# Ranking minibinder variants against nucleoside diphosphate kinase

This site on nucleoside diphosphate kinase posed a mixed chemical problem. Its helices, strands and loops presented aromatic and aliphatic side chains among charged and polar ones, so an 82-residue minibinder had to cover greasy surface without stranding groups that need water or a hydrogen-bond partner. All structures and binding outcomes here were computed, not measured.

Target sequence: MNNLSIPDITLPASDHRRLERLARVGAAQGDVDAHFLLSEINRAEIVPDSAARLDSIVTMGSWVTFWINWGFPRETRQLVYPEDYASERTQIPVMSPLGAALVGLKVGSEIPFFTAGRTNVVRIESVSRGGPNDVVRALFSNQVFQGNPDDDEPGPSAA

Starting binder: HKRFVSEEQKRKVANYYRELLEGFEEEYGGYLTPEQLAEFKRQVRSAIAAFEKNEIDIDEYFLQQGLIFFKGYEIVREARQQ

Folding the sequences together gives this model.
Amino acid sequence: MNNLSIPDITLPASDHRRLERLARVGAAQGDVDAHFLLSEINRAEIVPDSAARLDSIVTMGSWVTFWINWGFPRETRQLVYPEDYASERTQIPVMSPLGAALVGLKVGSEIPFFTAGRTNVVRIESVSRGGPNDVVRALFSNQVFQGNPDDDEPGPSAA
Amino acid sequence: HKRFVSEEQKRKVANYYRELLEGFEEEYGGYLTPEQLAEFKRQVRSAIAAFEKNEIDIDEYFLQQGLIFFKGYEIVREARQQ
Repeated sequence: MNNLSIPDITLPASDHRRLERLARVGAAQGDVDAHFLLSEINRAEIVPDSAARLDSIVTMGSWVTFWINWGFPRETRQLVYPEDYASERTQIPVMSPLGAALVGLKVGSEIPFFTAGRTNVVRIESVSRGGPNDVVRALFSNQVFQGNPDDDEPGPSAA
Repeated sequence: HKRFVSEEQKRKVANYYRELLEGFEEEYGGYLTPEQLAEFKRQVRSAIAAFEKNEIDIDEYFLQQGLIFFKGYEIVREARQQ
């Protein structure tokens, strides 16, 4: 009876406050993604910004490494507010099907998300608060480095 | 409390999930038995109908549809791992 449920959502208080304001504006304009985001925010557990478990939660500004549709290669992108969105290659706007599905989820979650009449599945492999190594990873994923041995290890996200 | 939306927004949201149902069937329907697929489609359509009749608000609608699609996804995931 509790074997299948939708993933819980956990948000730091500062993210919750700003996301709610953003989502309400978009929902008032009839944006379906904004309505969905607002529904996710409304069911979220709100925790202090300092809560340690946020290290394994997708929060605003997180760099997320994930797989789409159980395929290769993995992607690494930063979850950002719309006003900070500049590059599809390295960023995910939170006001998008993928962004809204990811925010507040725990590492290891698999969840469907929907684009243009297609059902997709994303699996969250890891999250990071960010740094220069995350930008490099986003631009030079495993597929970019494959077949080209290098003494430099890929920099792990913080340990 | 309950968050009901305009008739225009309700139509957009309901049609969005009609499209998602069609897309799921096209992409993943082959991973489900005919019985599983029929039940999945029935549940999606039932949630749409309840939403269109204001029997559930938009927050409850997204929660129900989220659960229905999550269960459909789990069947697909398990079948792909076989």

## R3→M

Binder R3, in a loop, hydrogen-bonded to target H35 and S39 and lay against L38. Predicted binding after R3→M deteriorated sharply. The candidate could not be placed reliably on the target, plausibly because methionine cannot replace arginine's hydrogen bonds. R3 stayed.

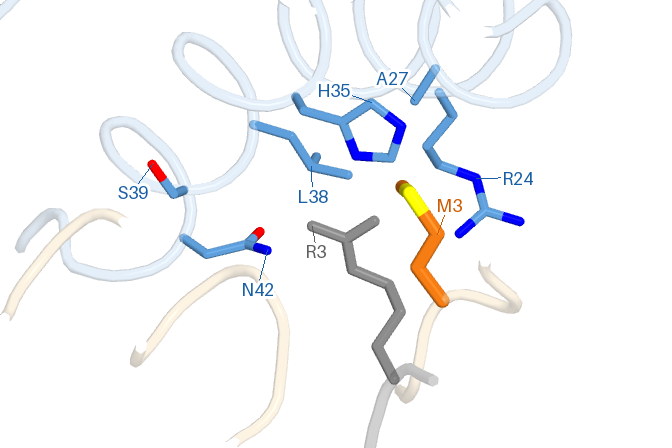
R3→M, with the old side chain gray, the new one orange, and target residues including H35, L38 and S39 blue. Here and below, any dashes link polar atoms that lie close in one sampled model; the text goes by what most predictions agree on, which may be fewer bonds.

## K71→M

Binder K71, in helix 3, had no consistent target contact. Under K71→M, modelled binding was essentially unaffected. Methionine reached target L4, but this contact apparently added little, and lysine was retained.

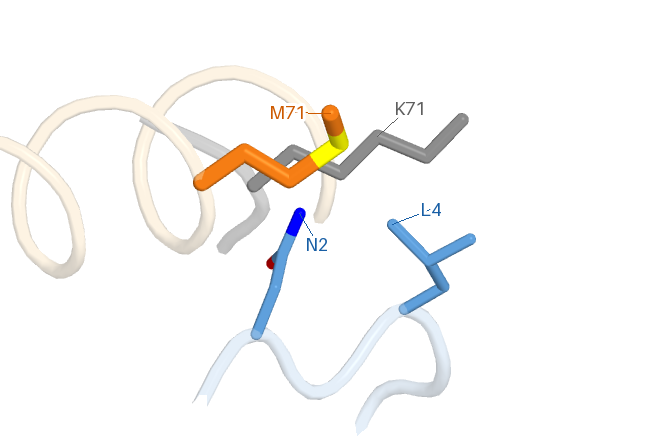
K71→M with target N2 and L4.

## Q9→V

Binder Q9, in helix 1, hydrogen-bonded to the backbone of target A27 and touched G30. The computed verdict on Q9→V was strongly stabilizing for binding.

Valine gave up the hydrogen bond but stayed against target G30, while binder K12 and V13 gained contacts with target V32. The shorter, nonpolar side chain may have let the helix sit more snugly. This candidate became the best design so far.

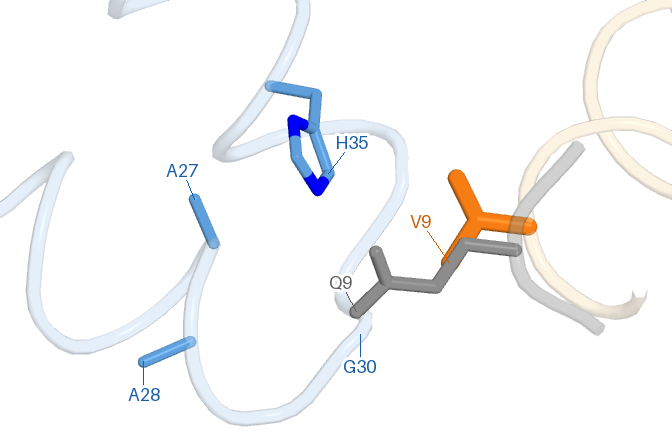
Q9→V with target A27, A28, G30 and H35.

## L63→N

Binder L63, in helix 3, rested against target I6. For L63→N, the call was weaker predicted binding. Asparagine only grazed that isoleucine, suggesting that a polar amide was a poor replacement for leucine's hydrocarbon surface. L63 was kept.

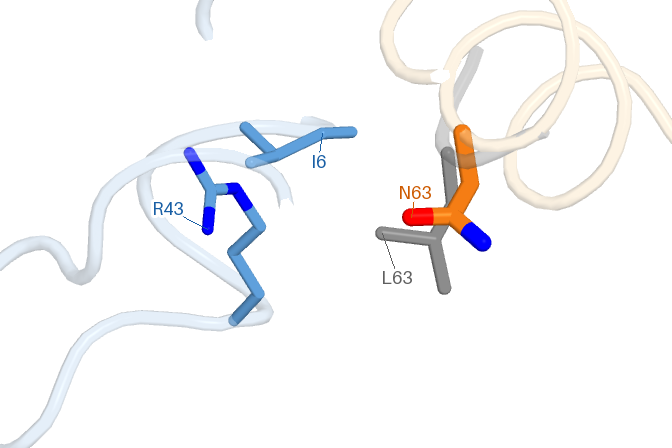
L63→N with target I6 and R43.

## L67→F

Binder L67, in helix 3, contacted target S5. Predicted binding after L67→F remained comparable. The ring spread across target N2, L4 and S5, but covering more of this possibly mobile chain end brought no evident benefit. Leucine stayed.

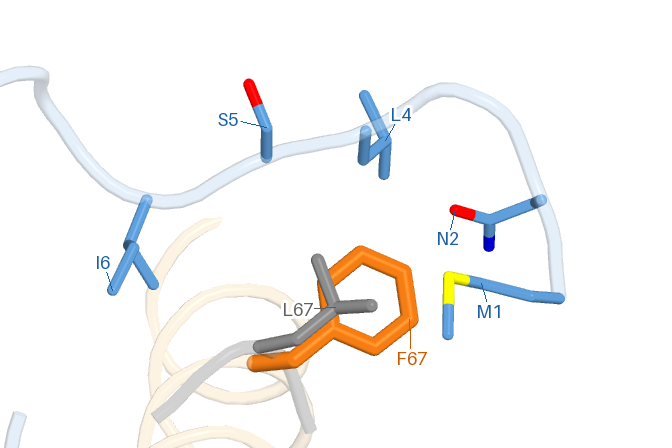
L67→F with target N2, L4, S5 and I6.

## R77→E

Binder R77, late in helix 3, only brushed target E110. Under R77→E, computed binding was about the same. Glutamate lay against target W70 but also brought its negative charge near target E110, and the two effects may have offset each other. The substitution was not adopted.

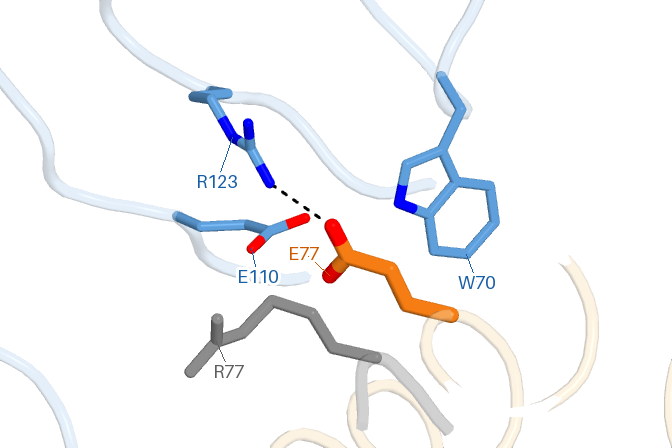
R77→E with target W70, E110 and R123.

## R77→N

R77→N exchanged the same arginine, with its marginal contact to target E110, for a neutral amide. The modelled verdict was neutral for binding. Asparagine skimmed target W70 and E110. With positive, negative and uncharged side chains ranking alike, the position seemed to contribute little, and R77 remained.

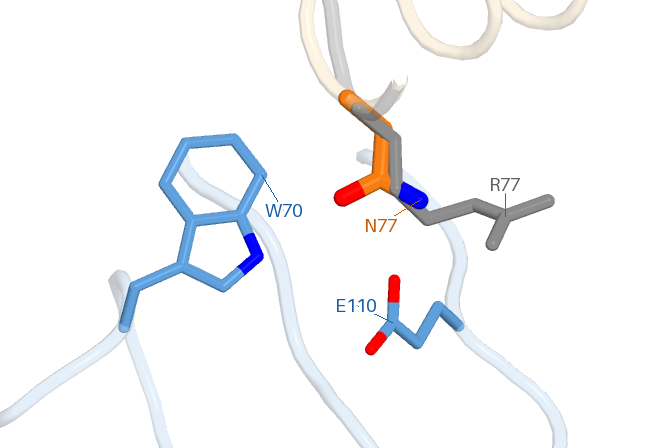
R77→N with target W70 and E110.

## L20→V

Binder L20, in helix 1, leaned on target F114. L20→V drew a call of no real difference in predicted binding. Valine still reached the ring, so a smaller aliphatic group apparently sufficed. The best design so far kept leucine.

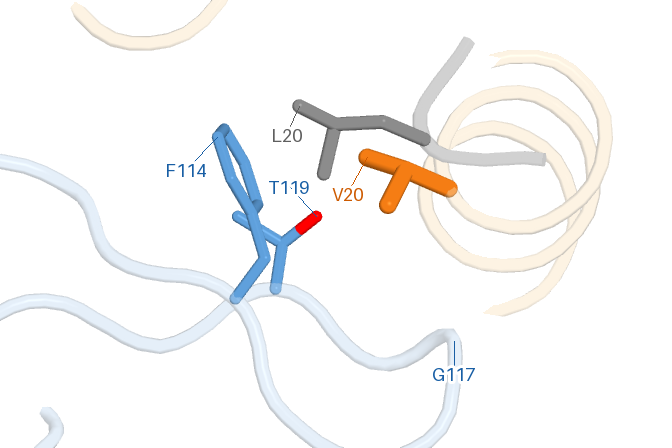
L20→V with target F114, G117 and T119.

## V13→E

Binder V13, in helix 1, sat against target V32. Modelled binding after V13→E deteriorated greatly, and no dependable bound arrangement emerged. A likely reason was the cost of stripping water from a carboxylate to press it against a nonpolar side chain. V13 was retained.

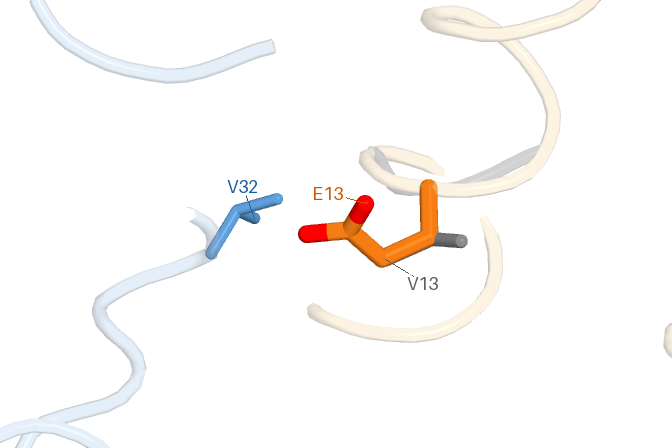
V13→E laid onto the earlier design's pose, with target V32.

## D59→H

Binder D59, in helix 3, touched and hydrogen-bonded to target S39. Under D59→H, predicted binding was far worse.

Histidine preserved both interactions, and binder L20 gained a contact with target R118, but binder R3 lost its hydrogen bonds to target H35 and S39. The small, negative aspartate may have helped position that arginine, so a substitution could keep its own contacts while disrupting a neighbour's. D59 stayed.

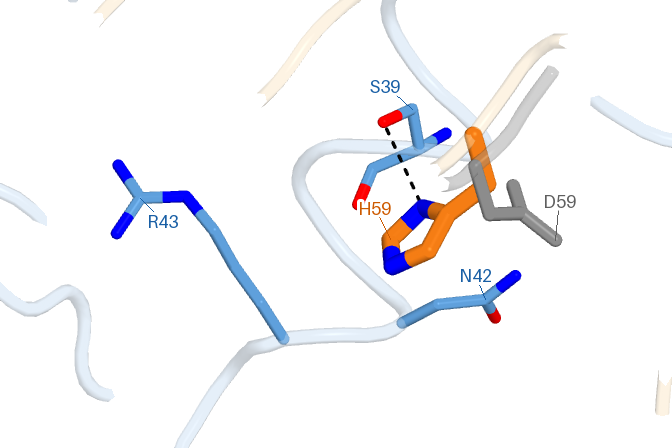
D59→H with target S39, N42 and R43.

## K12→Y

Binder K12, in helix 1, lay alongside target V32. The computed verdict on K12→Y was destabilizing for binding. Tyrosine touched the same valine, so the contacts did not explain the decline. Lysine was kept.

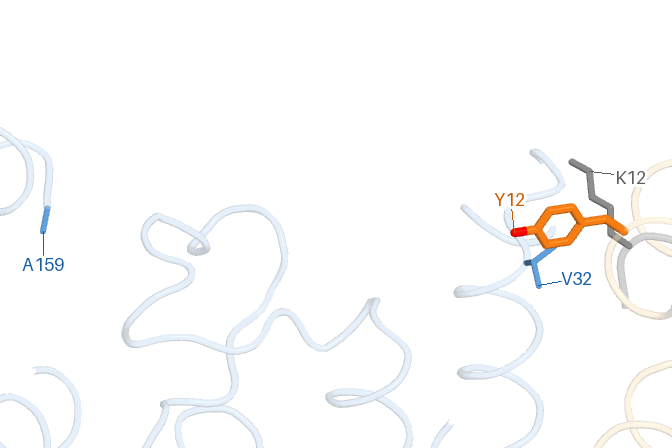
K12→Y with target V32 and A159.

## Y16→K

Binder Y16, in helix 1, rested on target F114. For Y16→K, the call was better predicted binding.

Lysine maintained that contact and added a salt bridge to target D33. It probably suited this spot because its methylene groups could lie against the ring while its charged tip met the acid. This candidate, carrying V9 and K16, became the best design so far.

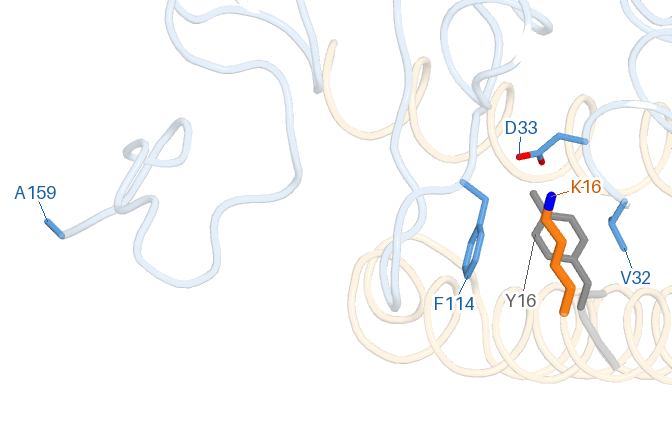
Y16→K with target V32, D33 and F114.

## K71→L

In the best design so far, binder K71 now touched target L4. Computed binding after K71→L remained comparable. Leucine held that contact and binder R77 met target W70, but binder F70 lost target P7, and binder E74 approached the similarly charged target E110. As with methionine, extra hydrophobicity seemed to offer no net gain here. K71 stayed.

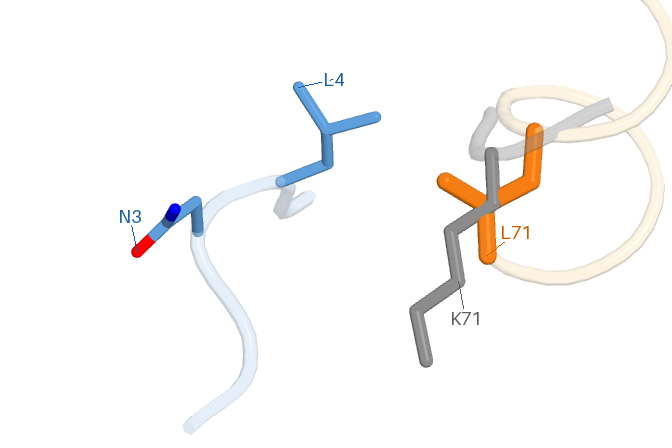
K71→L with target N3 and L4.

## Y73→F

Binder Y73, in helix 3, contacted target P112, T119 and V121, with a hydrogen bond to T119. Under Y73→F, modelled binding was largely unchanged.

Phenylalanine lost the hydrogen bond, kept the packing and added target W70 and N120, while binder F24 reached target T119. The hydroxyl appeared dispensable, or else the added packing compensated for it. The substitution was not carried forward.

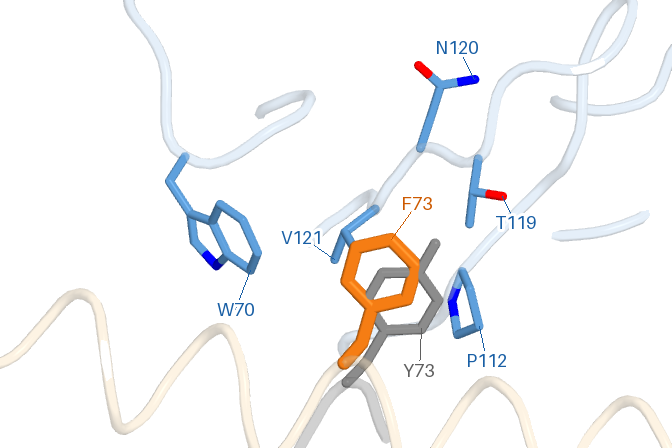
Y73→F with target W70, P112, T119, N120 and V121.

## Y28→F

Binder Y28, in helix 1, lay against target W70. The predicted verdict on Y28→F was destabilizing for binding. Phenylalanine made only glancing contact with target W70 and T119, suggesting that this tyrosine's hydroxyl helped seat the ring. Y28 was retained.

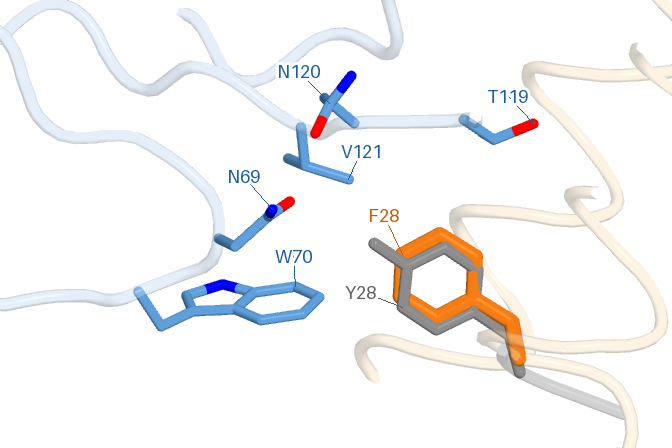
Y28→F with target N69, W70 and T119.

## Y73→M

Y73→M replaced the binder tyrosine that covered target P112, T119 and V121 and hydrogen-bonded to T119. The call was far better predicted binding.

Methionine nestled against target W70, T119 and V121. Binder Y28 gained a hydrogen bond to the backbone of target T119, binder E27 settled against target R118, and binder F70 reached target E110. Contacts between binder F70 and target P7, and between binder R80 and target W70, were lost. Since phenylalanine had made little difference, removing the hydroxyl was unlikely to be the explanation. More probably, a slender, flexible chain fitted better than either ring and gave its neighbours room. The substitution was kept.

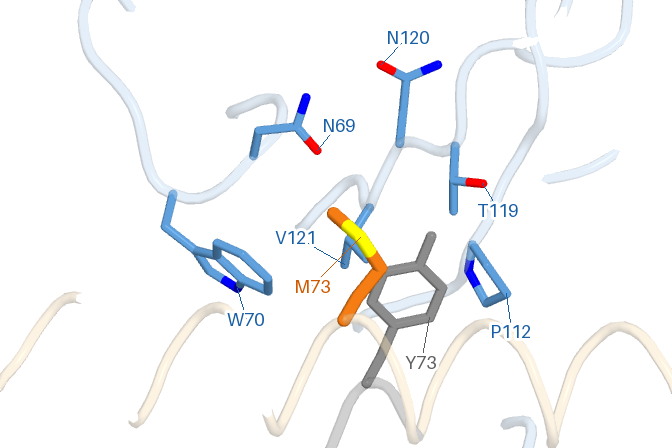
Y73→M with target W70, P112, T119 and V121.

## The highest-ranked design

The best design overall combined Q9→V, Y16→K and Y73→M. It ranked far above the start in predicted binding, with a confidently modelled interface.

Final binder: HKRFVSEEVKRKVANKYRELLEGFEEEYGGYLTPEQLAEFKRQVRSAIAAFEKNEIDIDEYFLQQGLIFFKGMEIVREARQQ

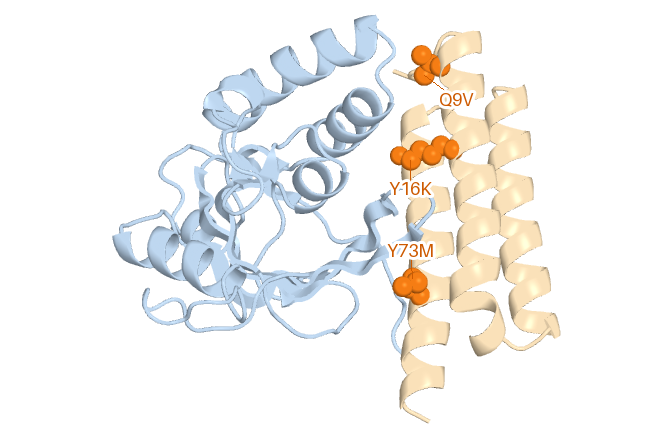
The whole final complex, with the target pale blue, the binder pale orange, and side chains that differ from the start as orange spheres.

## What the predictions favored

At target H35 and S39, the predictions favored a polar pairing of arginine at binder position 3 and aspartate at 59. Around target G30 and V32, they favored small nonpolar side chains, with valine at binder positions 9 and 13. Lysine outranked tyrosine at both 12 and 16, although the salt bridge from binder K16 to target D33 was not among the final model's contacts.

Along target W70, T119 and V121, the preferred binder combination was a flexible methionine at 73 and a hydrogen-bonding tyrosine at 28, while leucine at 63 suited target I6. Binder I58, F62, F69 and F70 supplied further nonpolar packing, and binder E27 formed a salt bridge with target R118, but none of these was varied. Binder positions 20, 67, 71 and 77 tolerated the substitutions tried without benefiting from them.

The predictions argued against charged or polar replacements at binder positions 13 and 63, against removing the hydroxyl at 28, and against any substitution that cost binder R3 its hydrogen bonds, whether directly or through a neighbour.